A nanobody against a Chitinophaga DUF3006 protein

The target was a DUF3006 domain-containing protein from Chitinophaga, possibly just one domain of it. The site lay along its beta strands and adjoining loops, where hydrophobic side chains sit among charged and polar ones. All structures and outcomes here were computed rather than measured, so every effect on binding is a prediction.

Target sequence: MEQFTLDFDLDGKGYIVVVTPQTMPDGTIYNARLEDLDIRFLPAEDGSLLPVSTTGADPRLLNAIATRILERVNAKNRGKDMGSIP

Starting nanobody: DVQLVESGGGLVQPGGSLRLSCAASESLSSIKAIAWYRQGPGEQRELVAVIFSGGTIDYADSVKGRFTISRDNAKNMVYLLMSNLRPEDTAVYYCNRRKNDPWGQGTQVTVSS

Modelled complex:
């Protein structure tokens, strides 16, 4: 499994997040590490990612990370079948 | 507030090596992540490598296998060892905790024939 780094801005603050995918029989879990937080994202049946590592983290930050994980993963997995028009 | 000062840049031939240093004004044990960024001529600043206090490390794809980031908490230093340098590695290199913190002066690396 190849880890990757997200480097983004949210509300004027920069974030560096190292994401480690972990492939399991039932789907891929994404372990996100940033400053003082370790967040585990589980795949949901609707294709979204659910944060399950308990934190006091801002929901907007959680959503920003989940969205960027999915964008990275979907571009890699569906590059030739990218749904610009379904 | 933490100050990070870059040094160790210079002129080097393609295929050569260079070690950059990032000196912290405060104890590294209080700094959770330090990253190296670079900005080439006419380019936007890009992340090159990151090291967390807990030991997590990652690299940009363009430098994987050639660059090594490390930290020495006793010396309050973070290093970037650059090997097998290429002309496209020519840039001003910066260390910072994250891209929205104030930037230092940087250190110029020039890889030239």
């Amino acid at each position: 499994m190849e880890q990757f780094t997200l480097d983004f801005d949210l509300d004027g603050k920069g974030y560096i997040v190292v994401v480690t995918p972990q492939t399991m029989p039932d789907g891929t879990i994404y372990n996100a590490r940033l400053e003082d937080l370790d967040i585990r994202f589980l795949p949901a049946e609707d294709g979204s990612l659910l944060p399950v590592s308990t934190t006091g983290a801002d929901p907007r930050l959680l959503n920003a990370i989940a969205t960027r994980i999915l964008e990275r993963v979907n571009a890699k997995n569906r590059g030739k079948d990218m749904g610009s028009i379904p | 507030d933490v100050q990070l000062v870059e040094s160790g840049g210079g002129l080097v031939q393609p295929g050569g090596s260079l070690r950059l240093s990032c000196a912290a004004s405060e104890s590294l044990s209080s700094i959770k992540a330090i990253a190296w960024y670079r900005q080439g001529p006419g380019e936007q600043r890009e992340l090159v490598a990151v090291i967390f206090s807990g030991g997590t490390i990652d690299y940009a794809d363009s430098v994987k296998g050639r660059f090594t980031i490390s930290r020495d908490n006793a010396k309050n230093m973070v290093y970037l060892l650059m090997s097998n340098l290429r002309p496209e590695d020519t840039a001003v290199y910066y260390c910072n905790r994250r891209k929205n913190d104030p930037w230092g002066q940087g250190t110029q690396v020039t890889v030239s024939s």

Residues are numbered sequentially along each chain, without an antibody numbering scheme. In the starting model, the nanobody's CDR2 lay against the target's Q3, T5, I16, V18, R33 and L34. CDR3 met the target's D7 to G14 stretch and E35, while CDR1 reached E35 and D36. All mutations were in the nanobody, and each variant was built on and compared with the current lead, initially this design.

F52I+T56I, both in CDR2, was predicted to bind better and became the current lead. F52 had rested against the target's V18, R33 and L34, whereas isoleucine touched only V18. At position 56, threonine's hydrogen bond to target R33 gave way to packing against that arginine, and the V18 contact remained. The nanobody's N100 also gained a hydrogen bond to the backbone of target G14. Extra hydrophobic surface at 56 may have helped, but the two mutations were not separated.

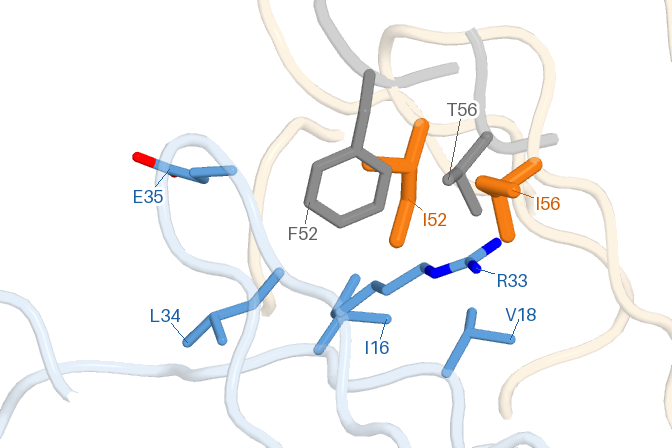
F52I+T56I near target V18, R33 and L34, with old side chains in gray, new ones in orange and target residues in blue. These views use one predicted model apiece and draw its polar contacts as dashes; the discussion ignores those that don't recur across predictions.

With R97H+R98G in CDR3, the modelled interface deteriorated. R97 had only grazed the target's I16, but R98 had lain against target G14 and formed a salt bridge with E35. The variant could not be placed reliably on the target. Glycine removes the charge and loosens the backbone, making R98G a plausible culprit.

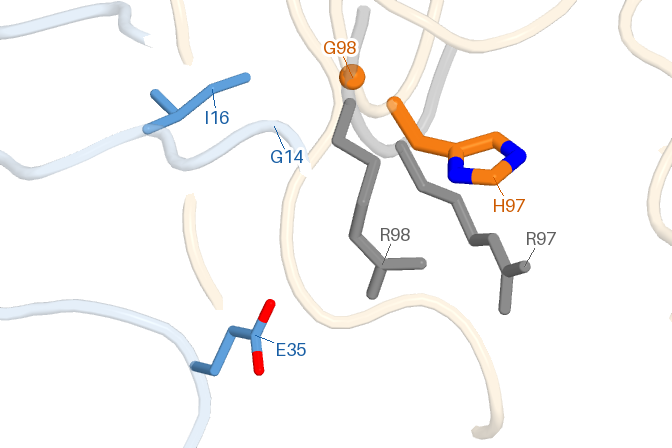
R97H+R98G with target G14, I16 and E35.

I57L+K99N+N100S was predicted to bind worse. In CDR2, I57 had made a backbone hydrogen bond to the target's Q3. In CDR3, K99 had contacted target D7 and F8, and N100 had hydrogen-bonded to target D9 and the backbone of G12 and G14. No dependable binding arrangement emerged, perhaps because the shorter CDR3 side chains could not reach those partners.

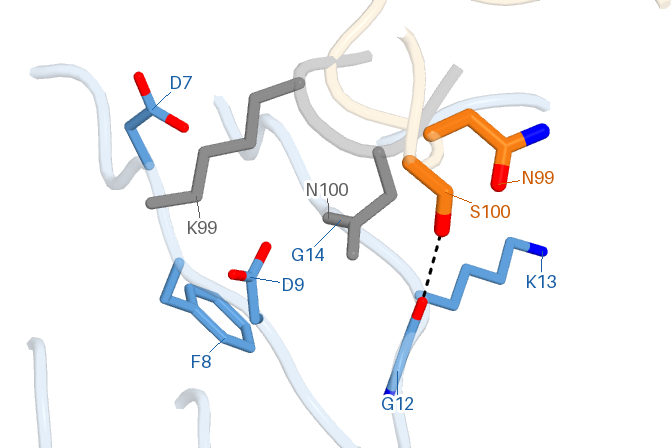
K99N and N100S with target D7, F8, D9 and G12 to G14.

S30N+I52F also gave a poorer modelled interface. Position 30, in CDR1, made no lasting contact as either residue. The restored phenylalanine added the target's I16 and L34 to the V18 contact, so the contacts did not explain the decline.

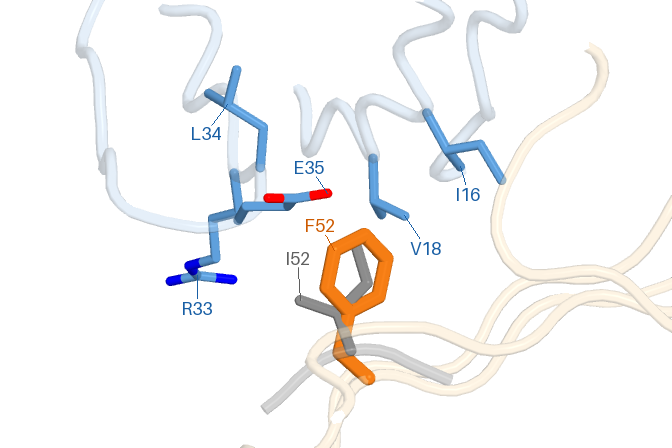
I52F with target I16, V18 and L34.

The modelled interface improved with S53G+K99R, which became the current lead. S53, in CDR2, had only brushed the target's E35, and glycine made no steady contact. R99 kept lysine's packing against target D7 and F8 and its hydrogen bond to the D7 backbone, and added a salt bridge with D7. Arginine's broad, charged tip pairs well with carboxylates, a likely source of the gain, although S53G may have contributed.

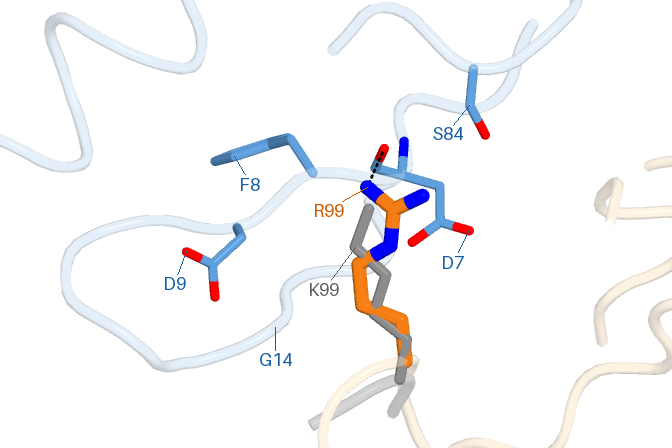
K99R with target D7, F8 and D9.

A33V+I52F was predicted to bind worse. Valine gave the previously uninvolved CDR1 position 33 a contact with the target's E35. I52 in this lead already touched target I16, V18 and L34, and phenylalanine added E35. The framework's L47 also gained target D7 and I16. These extra contacts offered no explanation for the result.

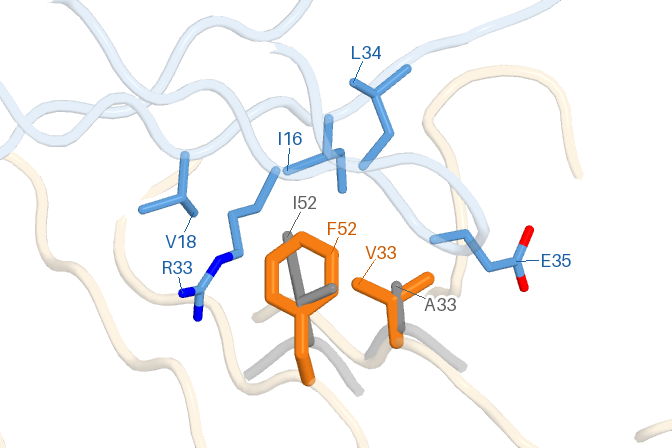
A33V+I52F with target I16, V18, L34 and E35.

S30N+I52F, now tried on the lead carrying G53 and R99, again made the modelled interface deteriorate. N30 stayed out of contact, F52 touched the same target residues as isoleucine (I16, V18 and L34), and the nanobody's L47 gained target D7. The cause remained unclear.

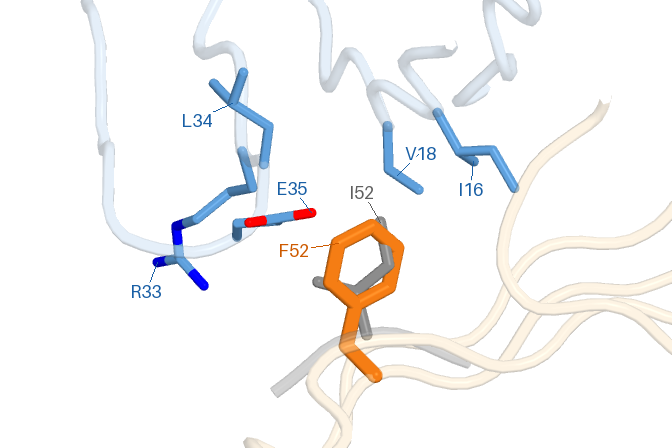
I52F with target I16, V18 and L34.

For I34V+I52F, the prediction was weaker binding. The nanobody's position 34, in CDR1, had no regular target contact before or after. F52 added the target's E35, and L47 again reached target D7. The recurring losses suggested that phenylalanine fitted less well than isoleucine in these backgrounds, though it always came with another mutation.

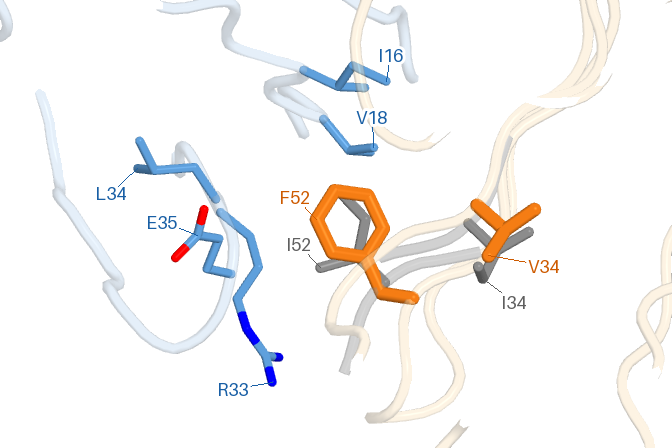
I34V+I52F with target I16, V18, L34 and E35.

I52F+I56N was predicted to bind far worse. The two isoleucines had together covered the target's I16, V18, R33 and L34, and the variant had no convincing placement. The drop exceeded those of the earlier I52F variants, which suggests that polar asparagine was a poor replacement for a branched side chain against V18.

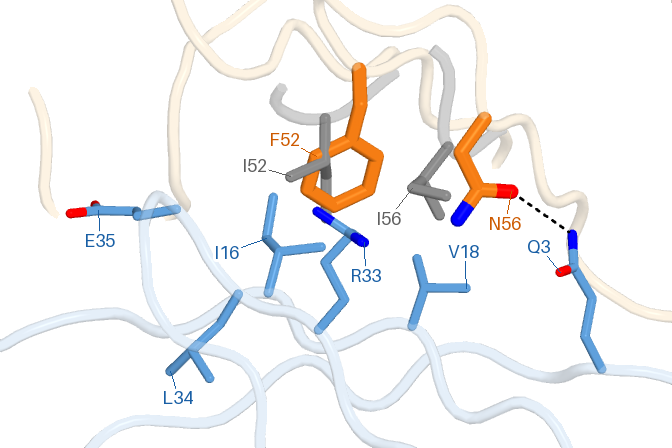
I52F+I56N with target I16, V18, R33 and L34.

A33V+D101L improved the modelled interface and was carried forward as the current lead. Where alanine had made no steady contact, V33 fitted against the target's I16 and E35. Position 101, in CDR3, remained out of contact. The nanobody's L47 gained target D7 and I16, and R99 gained packing against D9, while N100 lost its hydrogen bond to D9. Valine may have filled a small gap, and removing an aspartate may have eased repulsion from this acidic surface. Since A33V had lost alongside I52F, its value alone was unsettled.

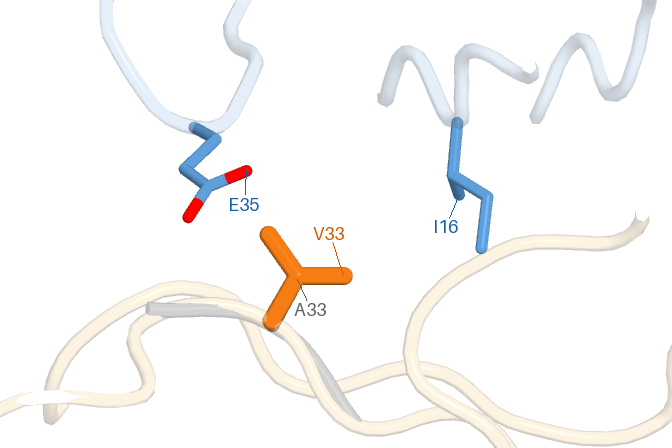
A33V with target I16 and E35.

The modelled interface deteriorated sharply with I52V+I57K. The shorter valine kept the target's V18 but lost L34. K57 preserved the hydrogen bond to target Q3, as a backbone interaction can when the side chain changes. Thinner packing at 52 may have been responsible, though lysine could have carried its own cost.

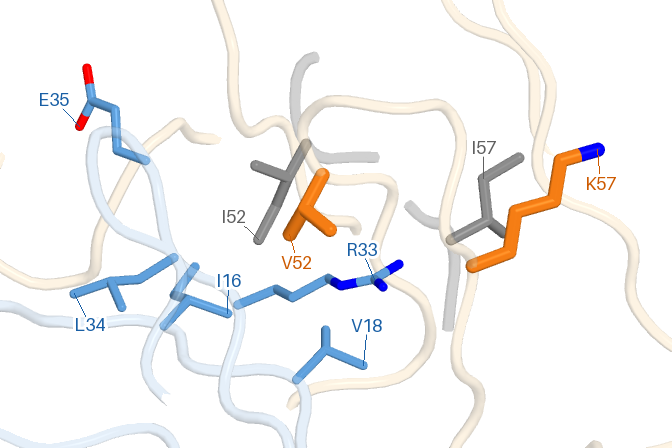
I52V+I57K with target V18, L34 and their neighbours.

I52V+R98L was likewise predicted to bind far worse. V52 again fell short of the target's L34. L98 touched target G14 and I16 but could not replace arginine's salt bridge with E35, and the nanobody's L47 lost target D7 and I16. Both variants that removed R98 had fared badly, consistent with a need for positive charge there.

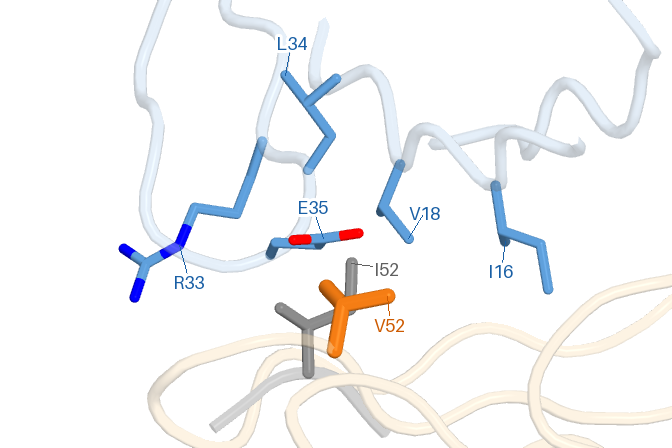
I52V with target V18, L34 and their neighbours.

I57R+R97E brought a large deterioration in the modelled interface. R57 retained the backbone bond to the target's Q3, and E97, like arginine, only skimmed target I16. The nanobody's R98 traded target G14 for I16 and gained salt bridges with D7 and D9, while L47 lost D7 and I16. Reversing the charge at 97 may have disturbed CDR3 near an acidic surface, and the new salt bridges evidently did not rescue the variant.

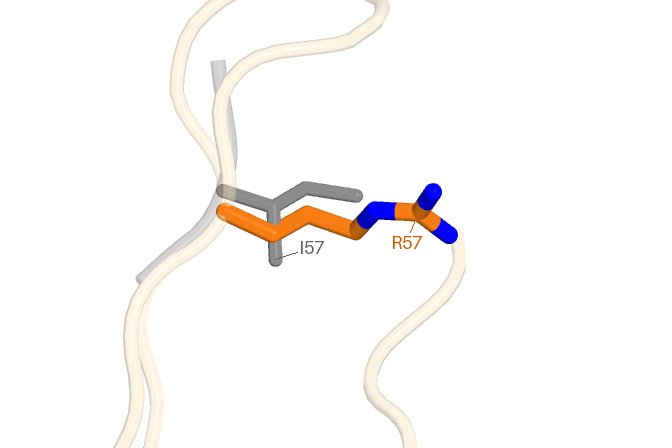
I57R, with no target residue close enough to be drawn.

V33G+A35F+D58Y was predicted to bind much worse. In CDR1, V33 had contacted the target's I16 and E35, and A35 had lightly touched I16. In CDR2, D58 had hydrogen-bonded to target Q3 and T5, including the T5 backbone, and nestled against F4 and V18. The variant found no trustworthy position on the target. Lost packing, crowding by the new rings and disrupted hydrogen bonds were all possible causes.

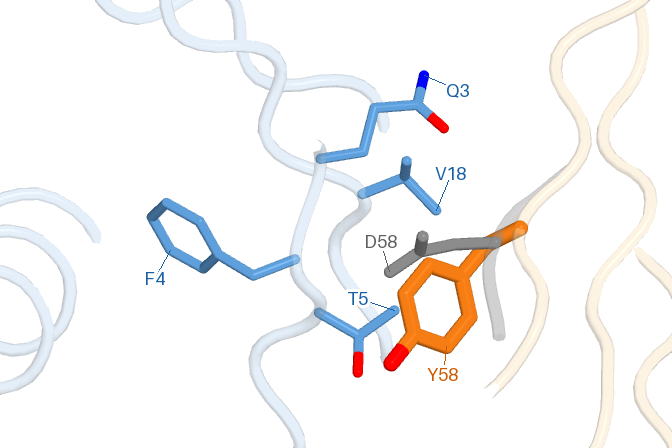
D58Y with target Q3, F4, T5 and V18.

I34V+I52F+G54D was predicted to bind better and became the current lead. V34 stayed out of contact, and F52 added the target's R33 to V18 and L34. In CDR2, D54 formed a salt bridge with that same arginine, where glycine had made no steady contact. Because I34V+I52F had lost earlier, the aspartate is the likeliest explanation, perhaps holding R33 where the ring could lie against it. The lead had since acquired V33 and L101, however, so the comparison did not isolate G54D.

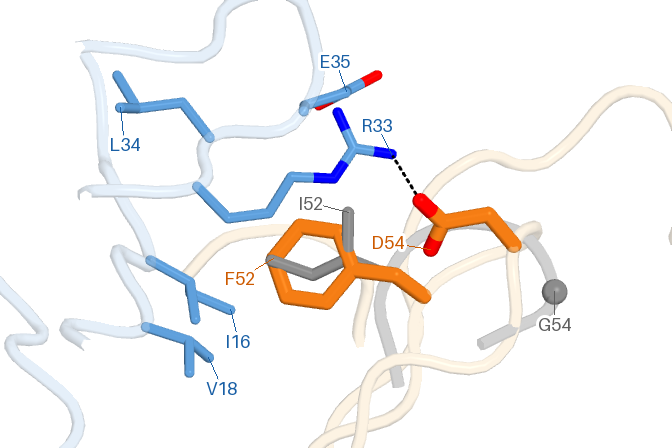
I52F and G54D with target V18, R33 and L34.

S30N+G53S+L101A left the modelled interface about the same, and the lead was kept. None of these positions had a persistent target contact before or after. The nanobody's R99 switched its salt bridge from the target's D9 to D7, suggesting that either aspartate could serve. The result also implied that neither glycine at 53 nor leucine at 101 was essential.

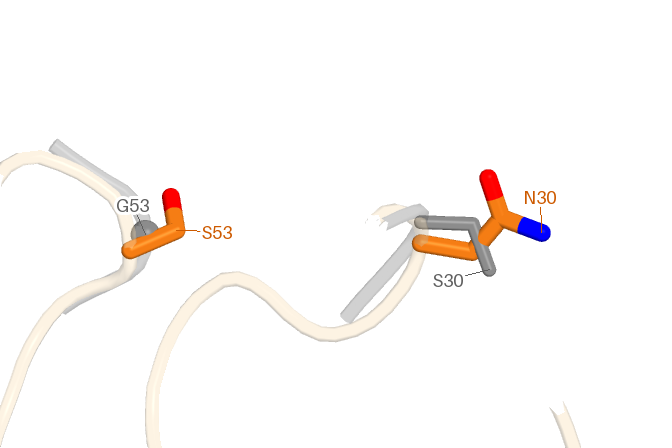
S30N and G53S, with no target residue near enough to be drawn.

With D54S+I56T, predicted binding was worse. Serine made only glancing contact with the target's R33, losing the salt bridge. T56 kept contact with target V18 and R33 and added a hydrogen bond to R33. The nanobody's F52 gained target I16, while R99 lost its salt bridge with D9. A neutral hydrogen bond apparently could not make up for the lost charge pairing and smaller hydrophobic surface.

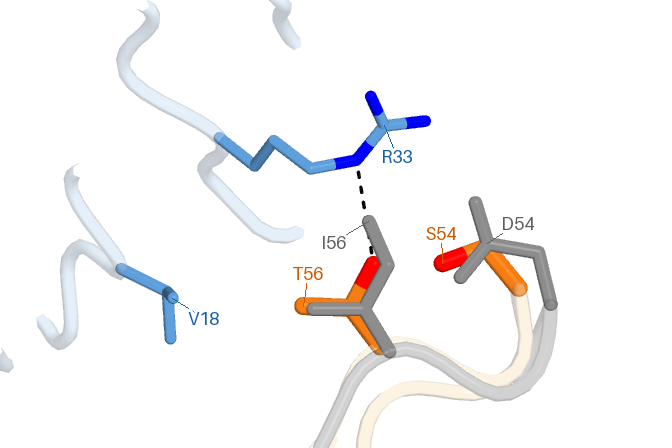
D54S+I56T with target V18 and R33.

The best design overall was the lead produced by I34V+I52F+G54D. Relative to the start it carried A33V+I34V+S53G+G54D+T56I+K99R+D101L, with position 52 back at phenylalanine. It was predicted to bind far better than the starting nanobody, and its interface was modelled with confidence.

Final nanobody: DVQLVESGGGLVQPGGSLRLSCAASESLSSIKVVAWYRQGPGEQRELVAVIFGDGIIDYADSVKGRFTISRDNAKNMVYLLMSNLRPEDTAVYYCNRRRNLPWGQGTQVTVSS

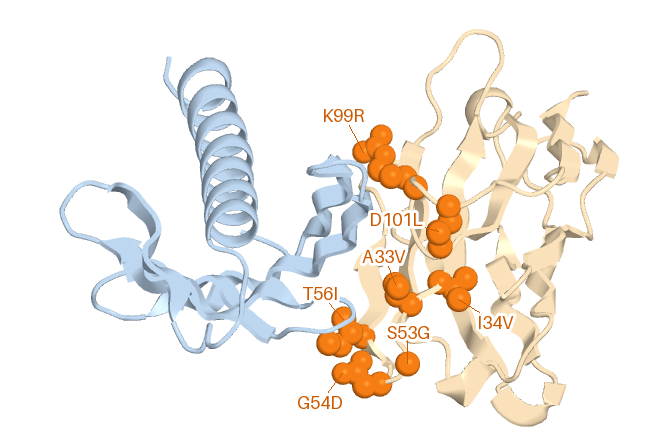
The whole final complex, with the target in pale blue, the nanobody in pale orange and side chains that differ from the start as orange spheres.

For this target, the predictions favor hydrophobic cover over I16, V18 and L34, bordered by complementary charges. On the nanobody, that means L47, V50, isoleucine at 56 and a sizeable nonpolar residue at 52, where phenylalanine came out ahead only alongside D54. They favor aspartate at 54 for the target's R33, arginine at 98 for its E35, and arginine at 99 for its D7 or D9. Valine at 33 also suited the final interface.

The nanobody's D58 and the backbone of 57 held the target's Q3 to T5 edge, N100 met the target's K13 and G14, and the unmutated K32, Y37 and K64 paired with target D36, D7 and E2, respectively. Positions 30, 53 and 101 appeared tolerant. With the caveat that mutations always came in groups, the predictions argue against valine at 52, polar residues at 56, positive charge at 57, replacing R97 or R98, shortening 99 and 100, and aromatic rings at 35 and 58.